Interviewer: The target is precorrin-2 dehydrogenase from Mammaliicoccus.

Target sequence: MYPIQLNLKGKHVVIIAGGKIAWRKFSKLKSEPCSIDVIAREFHEHFDTIQLTKHICLIQVDYQREHIAHADLIIIATNQPEK

Starting minibinder: SNFKIYLFDIYLGDMTSPGAIVIDEEDESKAKIFIFDKDDEDEEYSEEELEELAERFAEEFLN

Computed backbone of the complex, before any changes:
């Protein structure tokens, strides 16, 4: 596939799911200059170790469309994306 | 709504993931970028799988 490079400065990222896949993506993105919301019903224990800032939100809910309305990038971090 | 879907290898810092840019034909300012990832970094979705996923997520979550 054709490669593109993204610049996340000032962007809003939403990660769907709170498992091990989500943790790996969060860990690689937390140093980027973006805001991050993680939307999940349950969160993997590694998320207990993060320091929440004004740019990082863990939102424990069933997903709804409004959760990505302002997102520039959506990461579908699950082995079962059809759900 | 009608969507245009473009597949890319997306690079973010030291992260590389296959993904899609989904553009609403009526309002291109609402373009969204989706990354779909598997548990194993050595395994990737095929282009056909990525297109199907992007179409489903555009219909389910953006309509």
């Amino acid at each position: 596939m054709y490669p593109i490079q993204l610049n996340l400065k000032g962007k809003h990222v939403v990660i769907i799911a709170g498992g091990k896949i989500a943790w790996r993506k969060f860990s690689k993105l937390k140093s980027e200059p973006c805001s991050i919301d993680v939307i999940a019903r349950e969160f993997h224990e590694h998320f207990d170790t993060i320091q929440l800032t004004k740019h990082i939100c863990l939102i424990q809910v069933d997903y709804q469309r409004e959760h990505i309305a302002h997102a520039d990038l959506i990461i579908i971090a699950t082995n079962q994306p059809e759900k | 709504s009608n969507f245009k879907i473009y597949l890319f290898d997306i690079y973010l810092g030291d992260m590389t993931s296959p993904g899609a840019i989904v553009i609403d034909e009526e309002d291109e300012s609402k373009a969204k970028i989706f990354i779909f990832d598997k548990d194993d970094e050595d395994e990737e979705y095929s282009e056909e799988e990525l297109e199907e996923l992007a179409e489903r997520f555009a219909e389910e979550f953006l309509n």

Designer: Every structure and outcome here is computed, and none reflects a measured affinity.

Interviewer: The first step is F8->W/F36->M. Binder F8, in the first strand, rests against target Y2 and I4, and F36, in the third, against target I76. What happens?

Designer: The pair is predicted to be very harmful, so it is dropped. W8 keeps only I4, M36 finds no lasting partner, and binder D9 loses its backbone hydrogen bond to target Y2. The bulky tryptophan may disturb the strand pairing, or the ring at 36 may be missed.

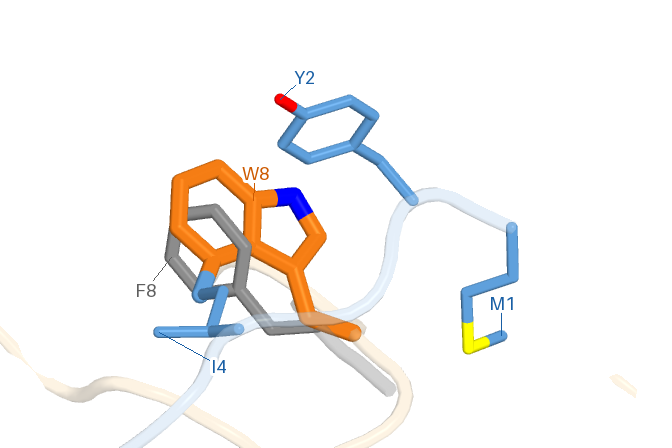
F8->W beside target M1, Y2 and I4, with the old side chain gray, the new one orange and target residues blue. The close-ups each come from a single predicted structure, whose polar contacts are dashed; the text follows the consensus of the predictions, so the two can differ.

Interviewer: What about F8->K/D37->E? Besides removing that same ring, it lengthens binder D37, a third-strand residue with a salt bridge to target K25.

Designer: These swaps are predicted to be harmless, without a gain, and neither stays. K8 lies against target M1 and I4. E37 retains the bridge, reaches target I21 and bonds to the backbone of I76. Position 8 apparently need not be aromatic.

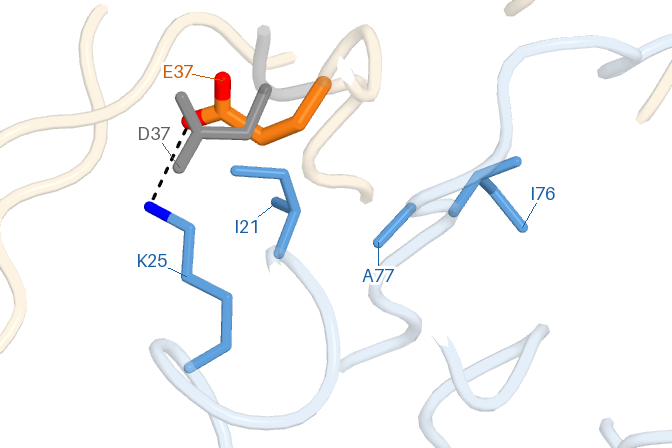
D37->E with target I21, K25, I76 and A77.

Interviewer: Next is Y11->T/F61->W. Binder Y11 covers target P3, I4 and Q5 from the first strand, while F61, in the helix, meets target Y63 and I68.

Designer: Together they are predicted to boost binding, giving a new best design so far. T11 keeps the backbone bonds to target I4 and L6 and still touches Q5, whereas W61 only grazes R65. Binder D14 and D40 gain salt bridges to target K28 and R24, though D39 loses its own to R24. Threonine favors strands and may steady the pairing, but neither swap can be credited alone.

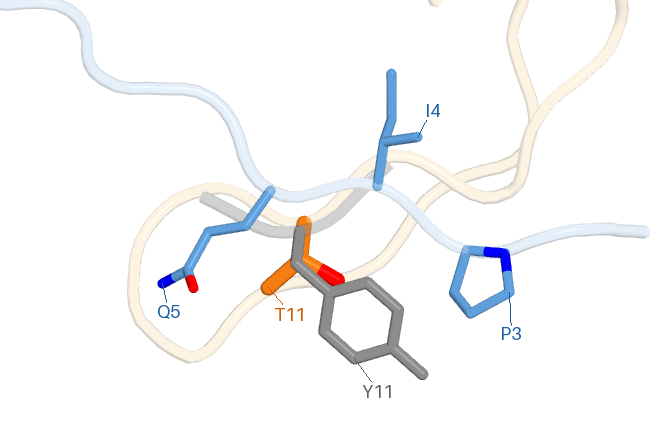
Y11->T with target P3, I4 and Q5.

Interviewer: On that design, F8->A cuts the binder's ring against target Y2 and I4 down to a methyl group. How does it fare?

Designer: It is predicted to be advantageous and is carried forward. A8 still touches Y2, and neighboring binder L7 gains a backbone hydrogen bond to that residue. A small side chain probably lets the two strands close up.

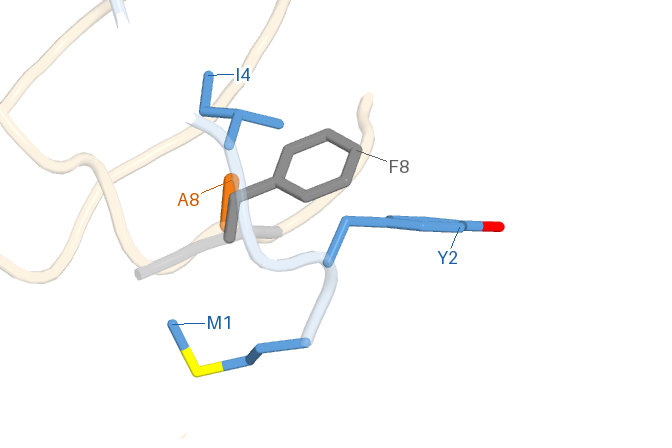
F8->A with target M1, Y2 and I4.

Interviewer: Then D39->E, in a binder loop where the aspartate touches target I21 and hydrogen-bonds to N79?

Designer: The swap is predicted to be tolerated, with no benefit, so D39 stays. E39 holds both partners and adds a bond to the backbone of target I21, while binder D40 loses its bridge to R24. The loop seems to trade one polar contact for another.

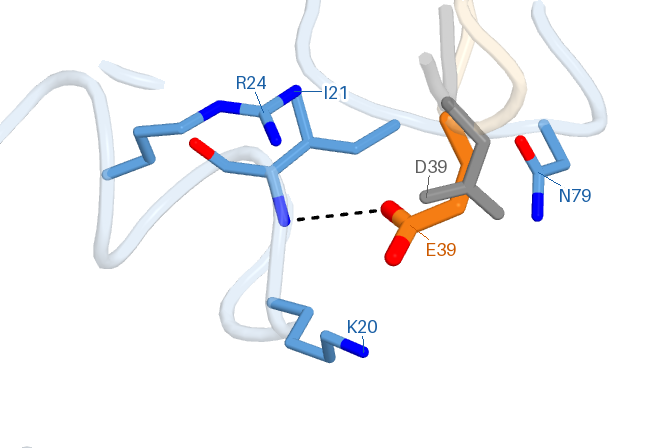
D39->E with target K20, I21, R24 and N79.

Interviewer: Y6->I replaces a first-strand binder tyrosine lying against target Y2. Does that matter?

Designer: It is predicted to leave binding about the same, and is set aside. I6 also meets Y2, although binder A8 loses touch with it. A branched hydrophobic side chain appears to serve as well as a ring here.

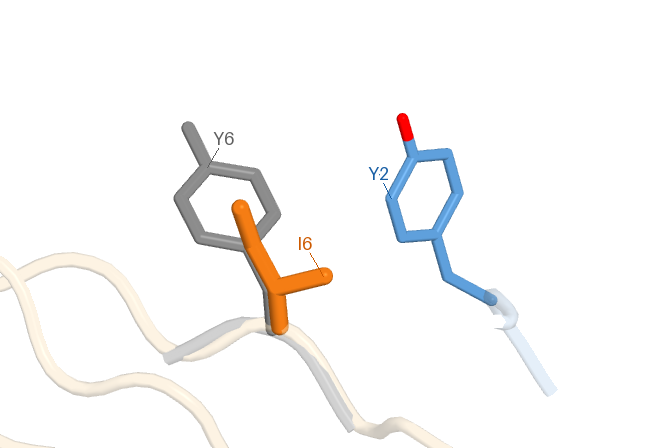
Y6->I beside target Y2.

Interviewer: E60->D shortens an acid in the binder's helix. The glutamate contacts target R65 and forms a salt bridge with K83.

Designer: This one is predicted to be helpful and joins the best design so far. D60 bridges to R65 instead and hydrogen-bonds to target Y63, which binder F57 now touches too. The shorter reach likely places the charge where it can engage both residues.

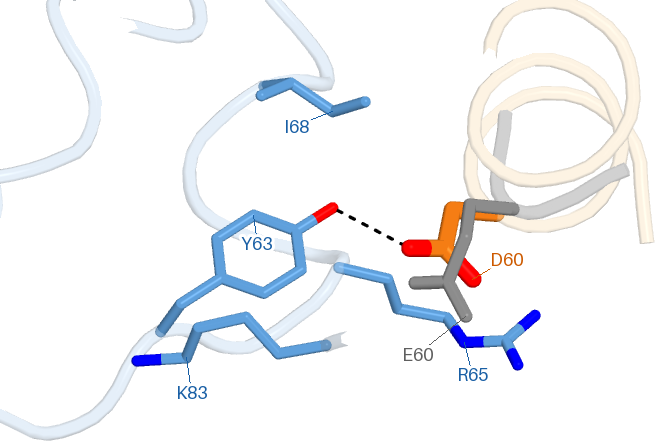
E60->D with target Y63, R65, I68 and K83.

Interviewer: How about I21->H/F57->L? The binder's I21, in its second strand, touches target I4, and F57 spans target Y63 and I76.

Designer: The combination is predicted to diminish binding and is discarded. H21 still meets I4, but L57 reaches only I76, and binder D60 loses its bridge to R65. The ring at 57 may support that patch, though a more polar residue against I4 could also be costly.

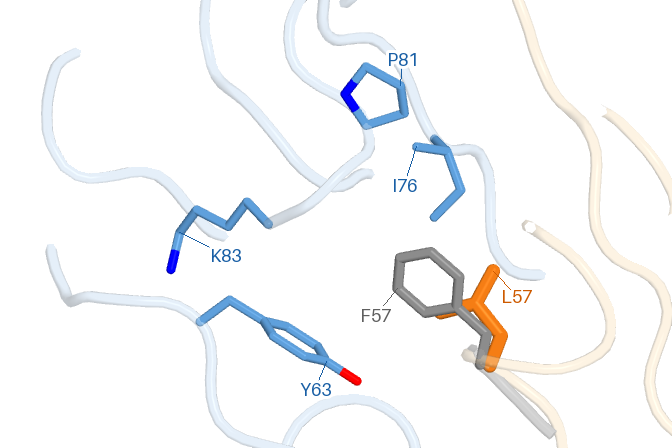
F57->L with target Y63, I76, P81 and K83.

Interviewer: Now I33->V/D37->L, both in the binder's third strand. I33 sits against target L6 and L73, and D37 has its bridge to K25 and a backbone bond to I76.

Designer: They are predicted to be harmless, but bring no advance and are not kept. V33 preserves its contacts. L37 gives up the bridge, lies against target I21 and K25, and keeps the backbone bond. Hydrophobic contact may make up for the lost charge pair.

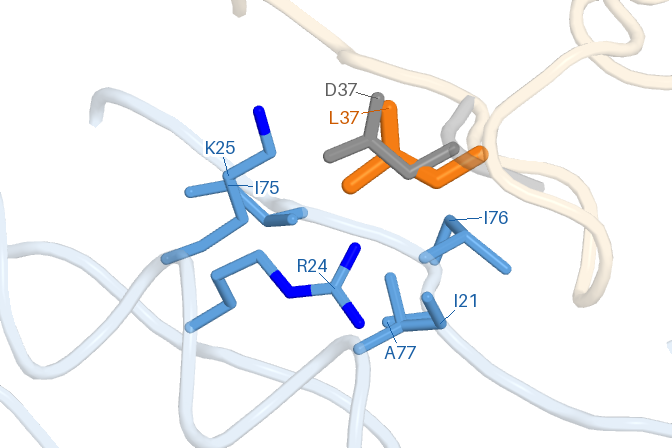
D37->L with target I21, R24, K25, I75, I76 and A77.

Interviewer: And I33->V alone, trimming the binder side chain that touches target L6 and L73?

Designer: No real change in binding is predicted, so isoleucine remains. Valine meets both leucines and keeps the backbone bonds to target D72 and I74. The extra carbon seems dispensable.

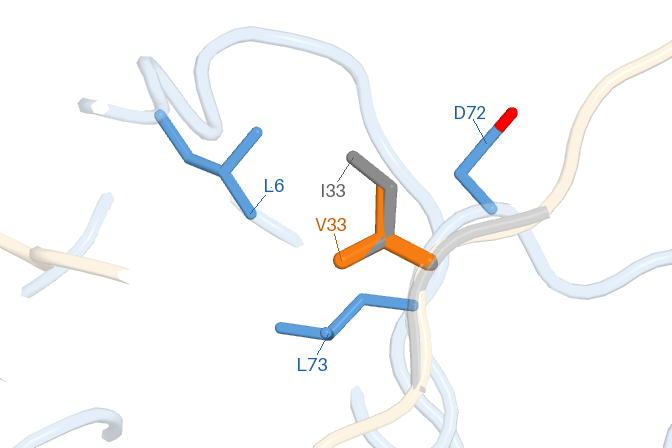
I33->V with target L6, D72 and L73.

Interviewer: Take F34->T/L53->I. Binder F34 leans from the third strand onto target I68 and I74, and L53, in the helix, touches target P81.

Designer: That is predicted to be severely damaging, and both are dropped. I53 still meets P81, but T34 leaves both isoleucines and touches I76 instead. Binder K32 also loses a bond to the backbone of target A69. I suspect threonine is too small to cover this hydrophobic patch, although the helix swap may contribute.

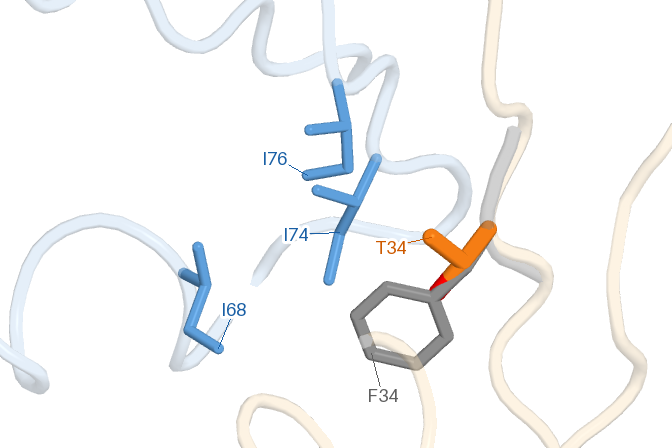
F34->T with target I68, I74 and I76.

Interviewer: F34->E/E59->S puts an acid in place of that ring on target I68 and I74, and changes a binder helix residue that just brushes target R65.

Designer: These are predicted to diminish binding sharply, so neither is retained. E34 hardly reaches I74, S59 makes no regular contact, and binder K32 loses its hold on target I68 and I74. A charge is a poor match for isoleucines. Both steps that remove F34 fare badly, which points to the ring without isolating it.

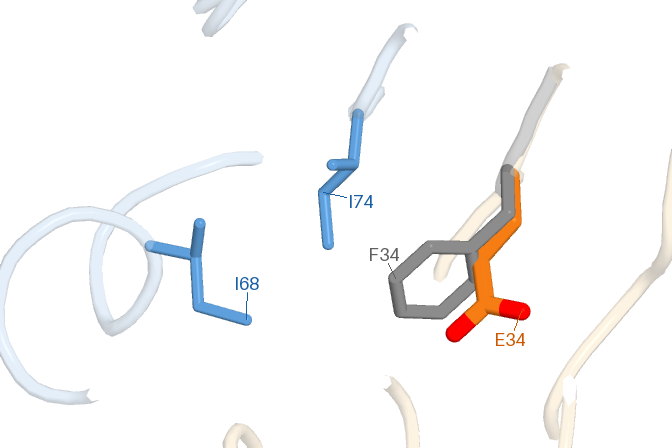
F34->E with target I68 and I74.

Interviewer: What of P18->A/I35->P? Binder P18, in the second strand, is only marginally in touch with target M1. I35, in the third, contacts target L73 and I75 and bonds to the backbones of I74 and I76.

Designer: The pair is predicted to be highly harmful and goes no further. A18 stays marginal. P35 keeps the side-chain contacts but loses the bond to I74, and binder T11 loses its backbone bond to target L6. Proline has no amide hydrogen to donate, so interrupted strand pairing is the likely cause.

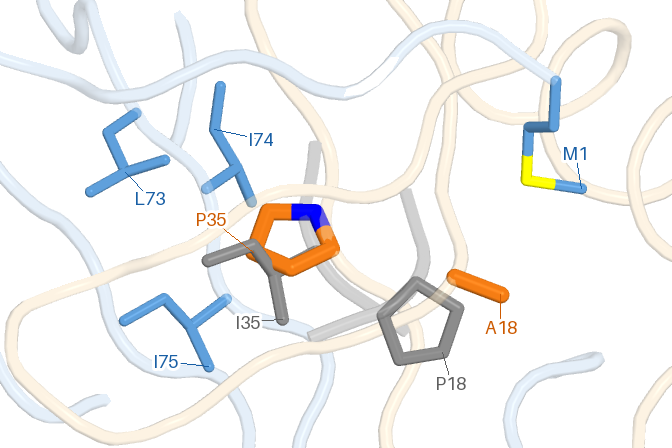
I35->P and P18->A with target M1, L73, I74 and I75.

Interviewer: R56->H changes a binder helix residue that only skims target E82. Any effect?

Designer: It is predicted to be tolerated, with nothing gained, and R56 stays. Histidine skims E82 just as lightly, so this position probably contributes little.

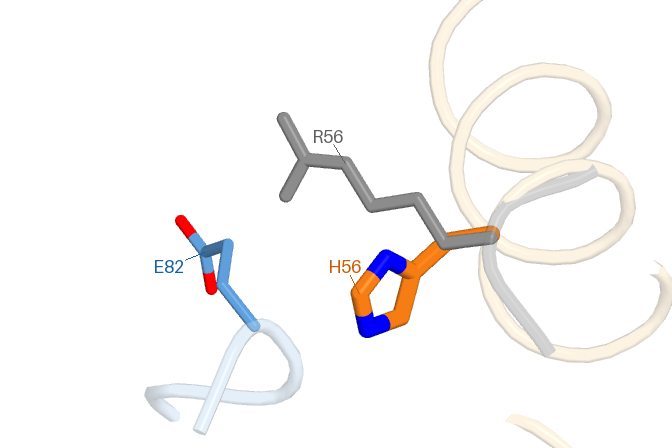
R56->H beside target E82.

Interviewer: What does D37->L do by itself, replacing the binder acid paired with target K25?

Designer: Predicted binding holds about level, and the swap is not adopted. L37 again touches target I21 and K25 and keeps its backbone bond to I76, while binder E41 takes over from D40 in bridging to R24. With aspartate, glutamate and leucine all accepted, the charge at 37 looks optional.

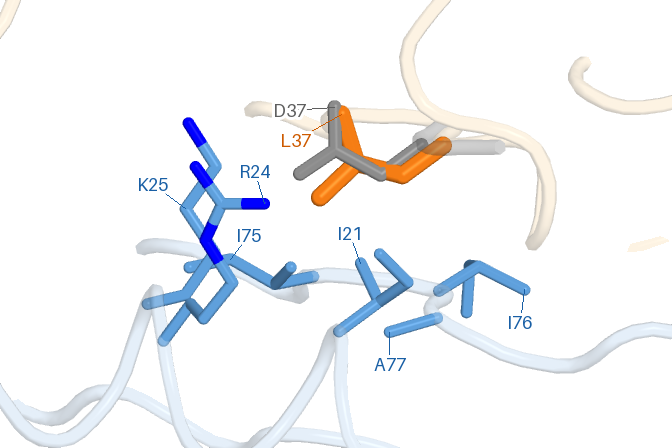
D37->L with target I21, R24, K25, I75, I76 and A77.

Interviewer: Consider D9->Y. In the binder's first strand, D9 touches target M1 and makes backbone bonds with Y2 and I4.

Designer: It is predicted to be harmless but no better, so D9 remains. Tyrosine makes the same contacts, suggesting that this position works mainly through its backbone.

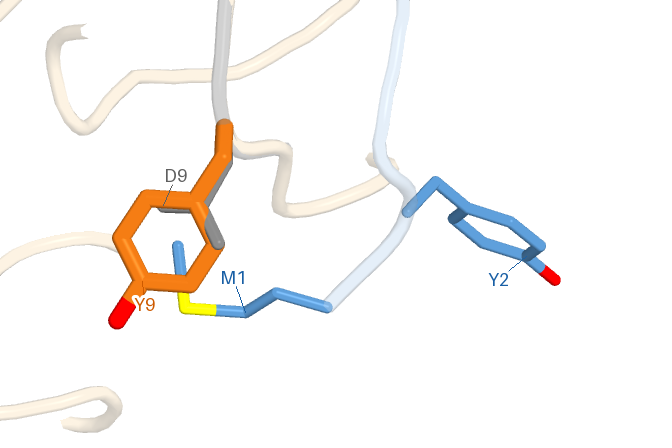
D9->Y with target M1 and Y2.

Interviewer: Then there is F57->L/D60->W. Binder F57 lies on target Y63 and I76, and D60 has the hydrogen bond to Y63 and the bridge to R65.

Designer: A large loss of binding is predicted, and both swaps are rejected. W60 spreads over target Y63, Q64, R65 and I68 but makes neither polar link, and L57 again loses Y63. Broader contact apparently cannot replace those interactions, though the two swaps' shares are unclear.

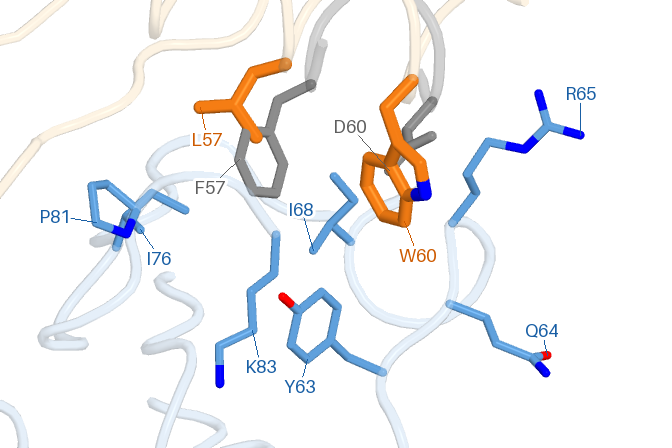
D60->W and F57->L with target Y63, Q64, R65, I68, I76, P81 and K83.

Interviewer: How does I33->T/Y45->H go? Binder I33 touches target L6 and L73, while Y45, in a loop, sits at the fringe of target T78 and P81.

Designer: The two are predicted to be tolerated without improvement, and are left out. T33 loses L6 but keeps L73 and its backbone bonds, and H45 has no consistent partner. Isoleucine, valine and threonine all branch next to the backbone and favor strands, which may be what position 33 needs.

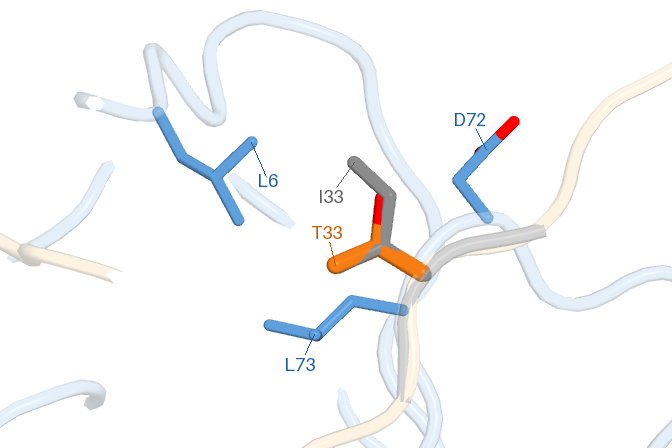
I33->T with target L6, D72 and L73.

Interviewer: And D60->M, an uncharged side chain in place of the binder acid linked to target Y63 and R65?

Designer: That is predicted to be damaging, so aspartate stays. M60 touches Y63 but has neither the hydrogen bond nor the salt bridge. As a lone swap, it supports the idea that a well-placed acid matters here.

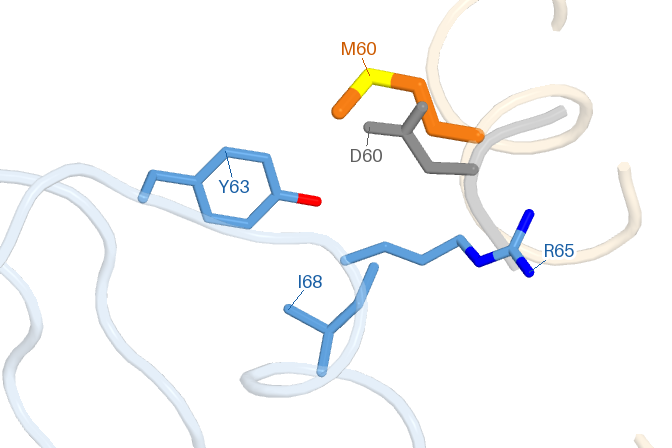
D60->M with target Y63, R65 and I68.

Interviewer: Which design comes out best overall?

Designer: The one carrying F8->A/Y11->T/E60->D/F61->W. It is predicted to bind far better than the start, with a confidently modelled interface.

Final sequence: SNFKIYLADITLGDMTSPGAIVIDEEDESKAKIFIFDKDDEDEEYSEEELEELAERFAEDWLN

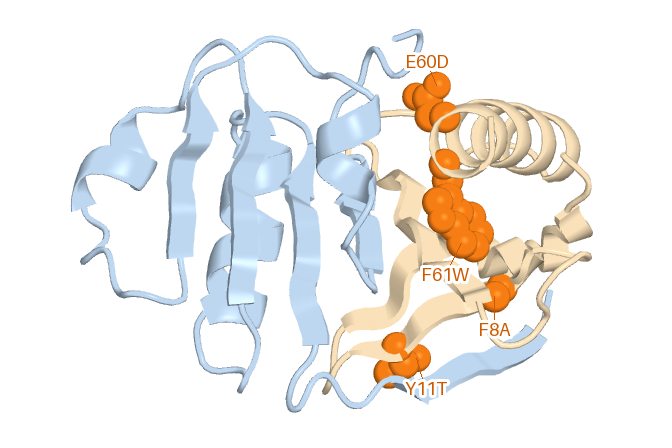
The whole final complex, with the target pale blue, the binder pale orange and the side chains that differ from the start as orange spheres.

Interviewer: So what does this target want from a binder?

Designer: The predictions favor backbone pairing along two target strands: binder residues 7 to 11 with target Y2 to L6, and binder 33 to 37 with target D72 to I76. On the binder, they favor small alanine at 8 and a short acid at 60, facing target Y63 and R65. Binder positions 6, 9, 33, 37, 39 and 56 accept some variation.

Other preferences rest on paired swaps and are less certain. These are threonine at 11 with tryptophan at 61, and phenylalanines at 34, 36 and 57 covering target I68, I74, I76 and Y63. The predictions argue against uncharged replacements at 60 and, with the same caution about pairs, against proline at 35, small or charged residues at 34, leucine at 57 and tryptophan at 8.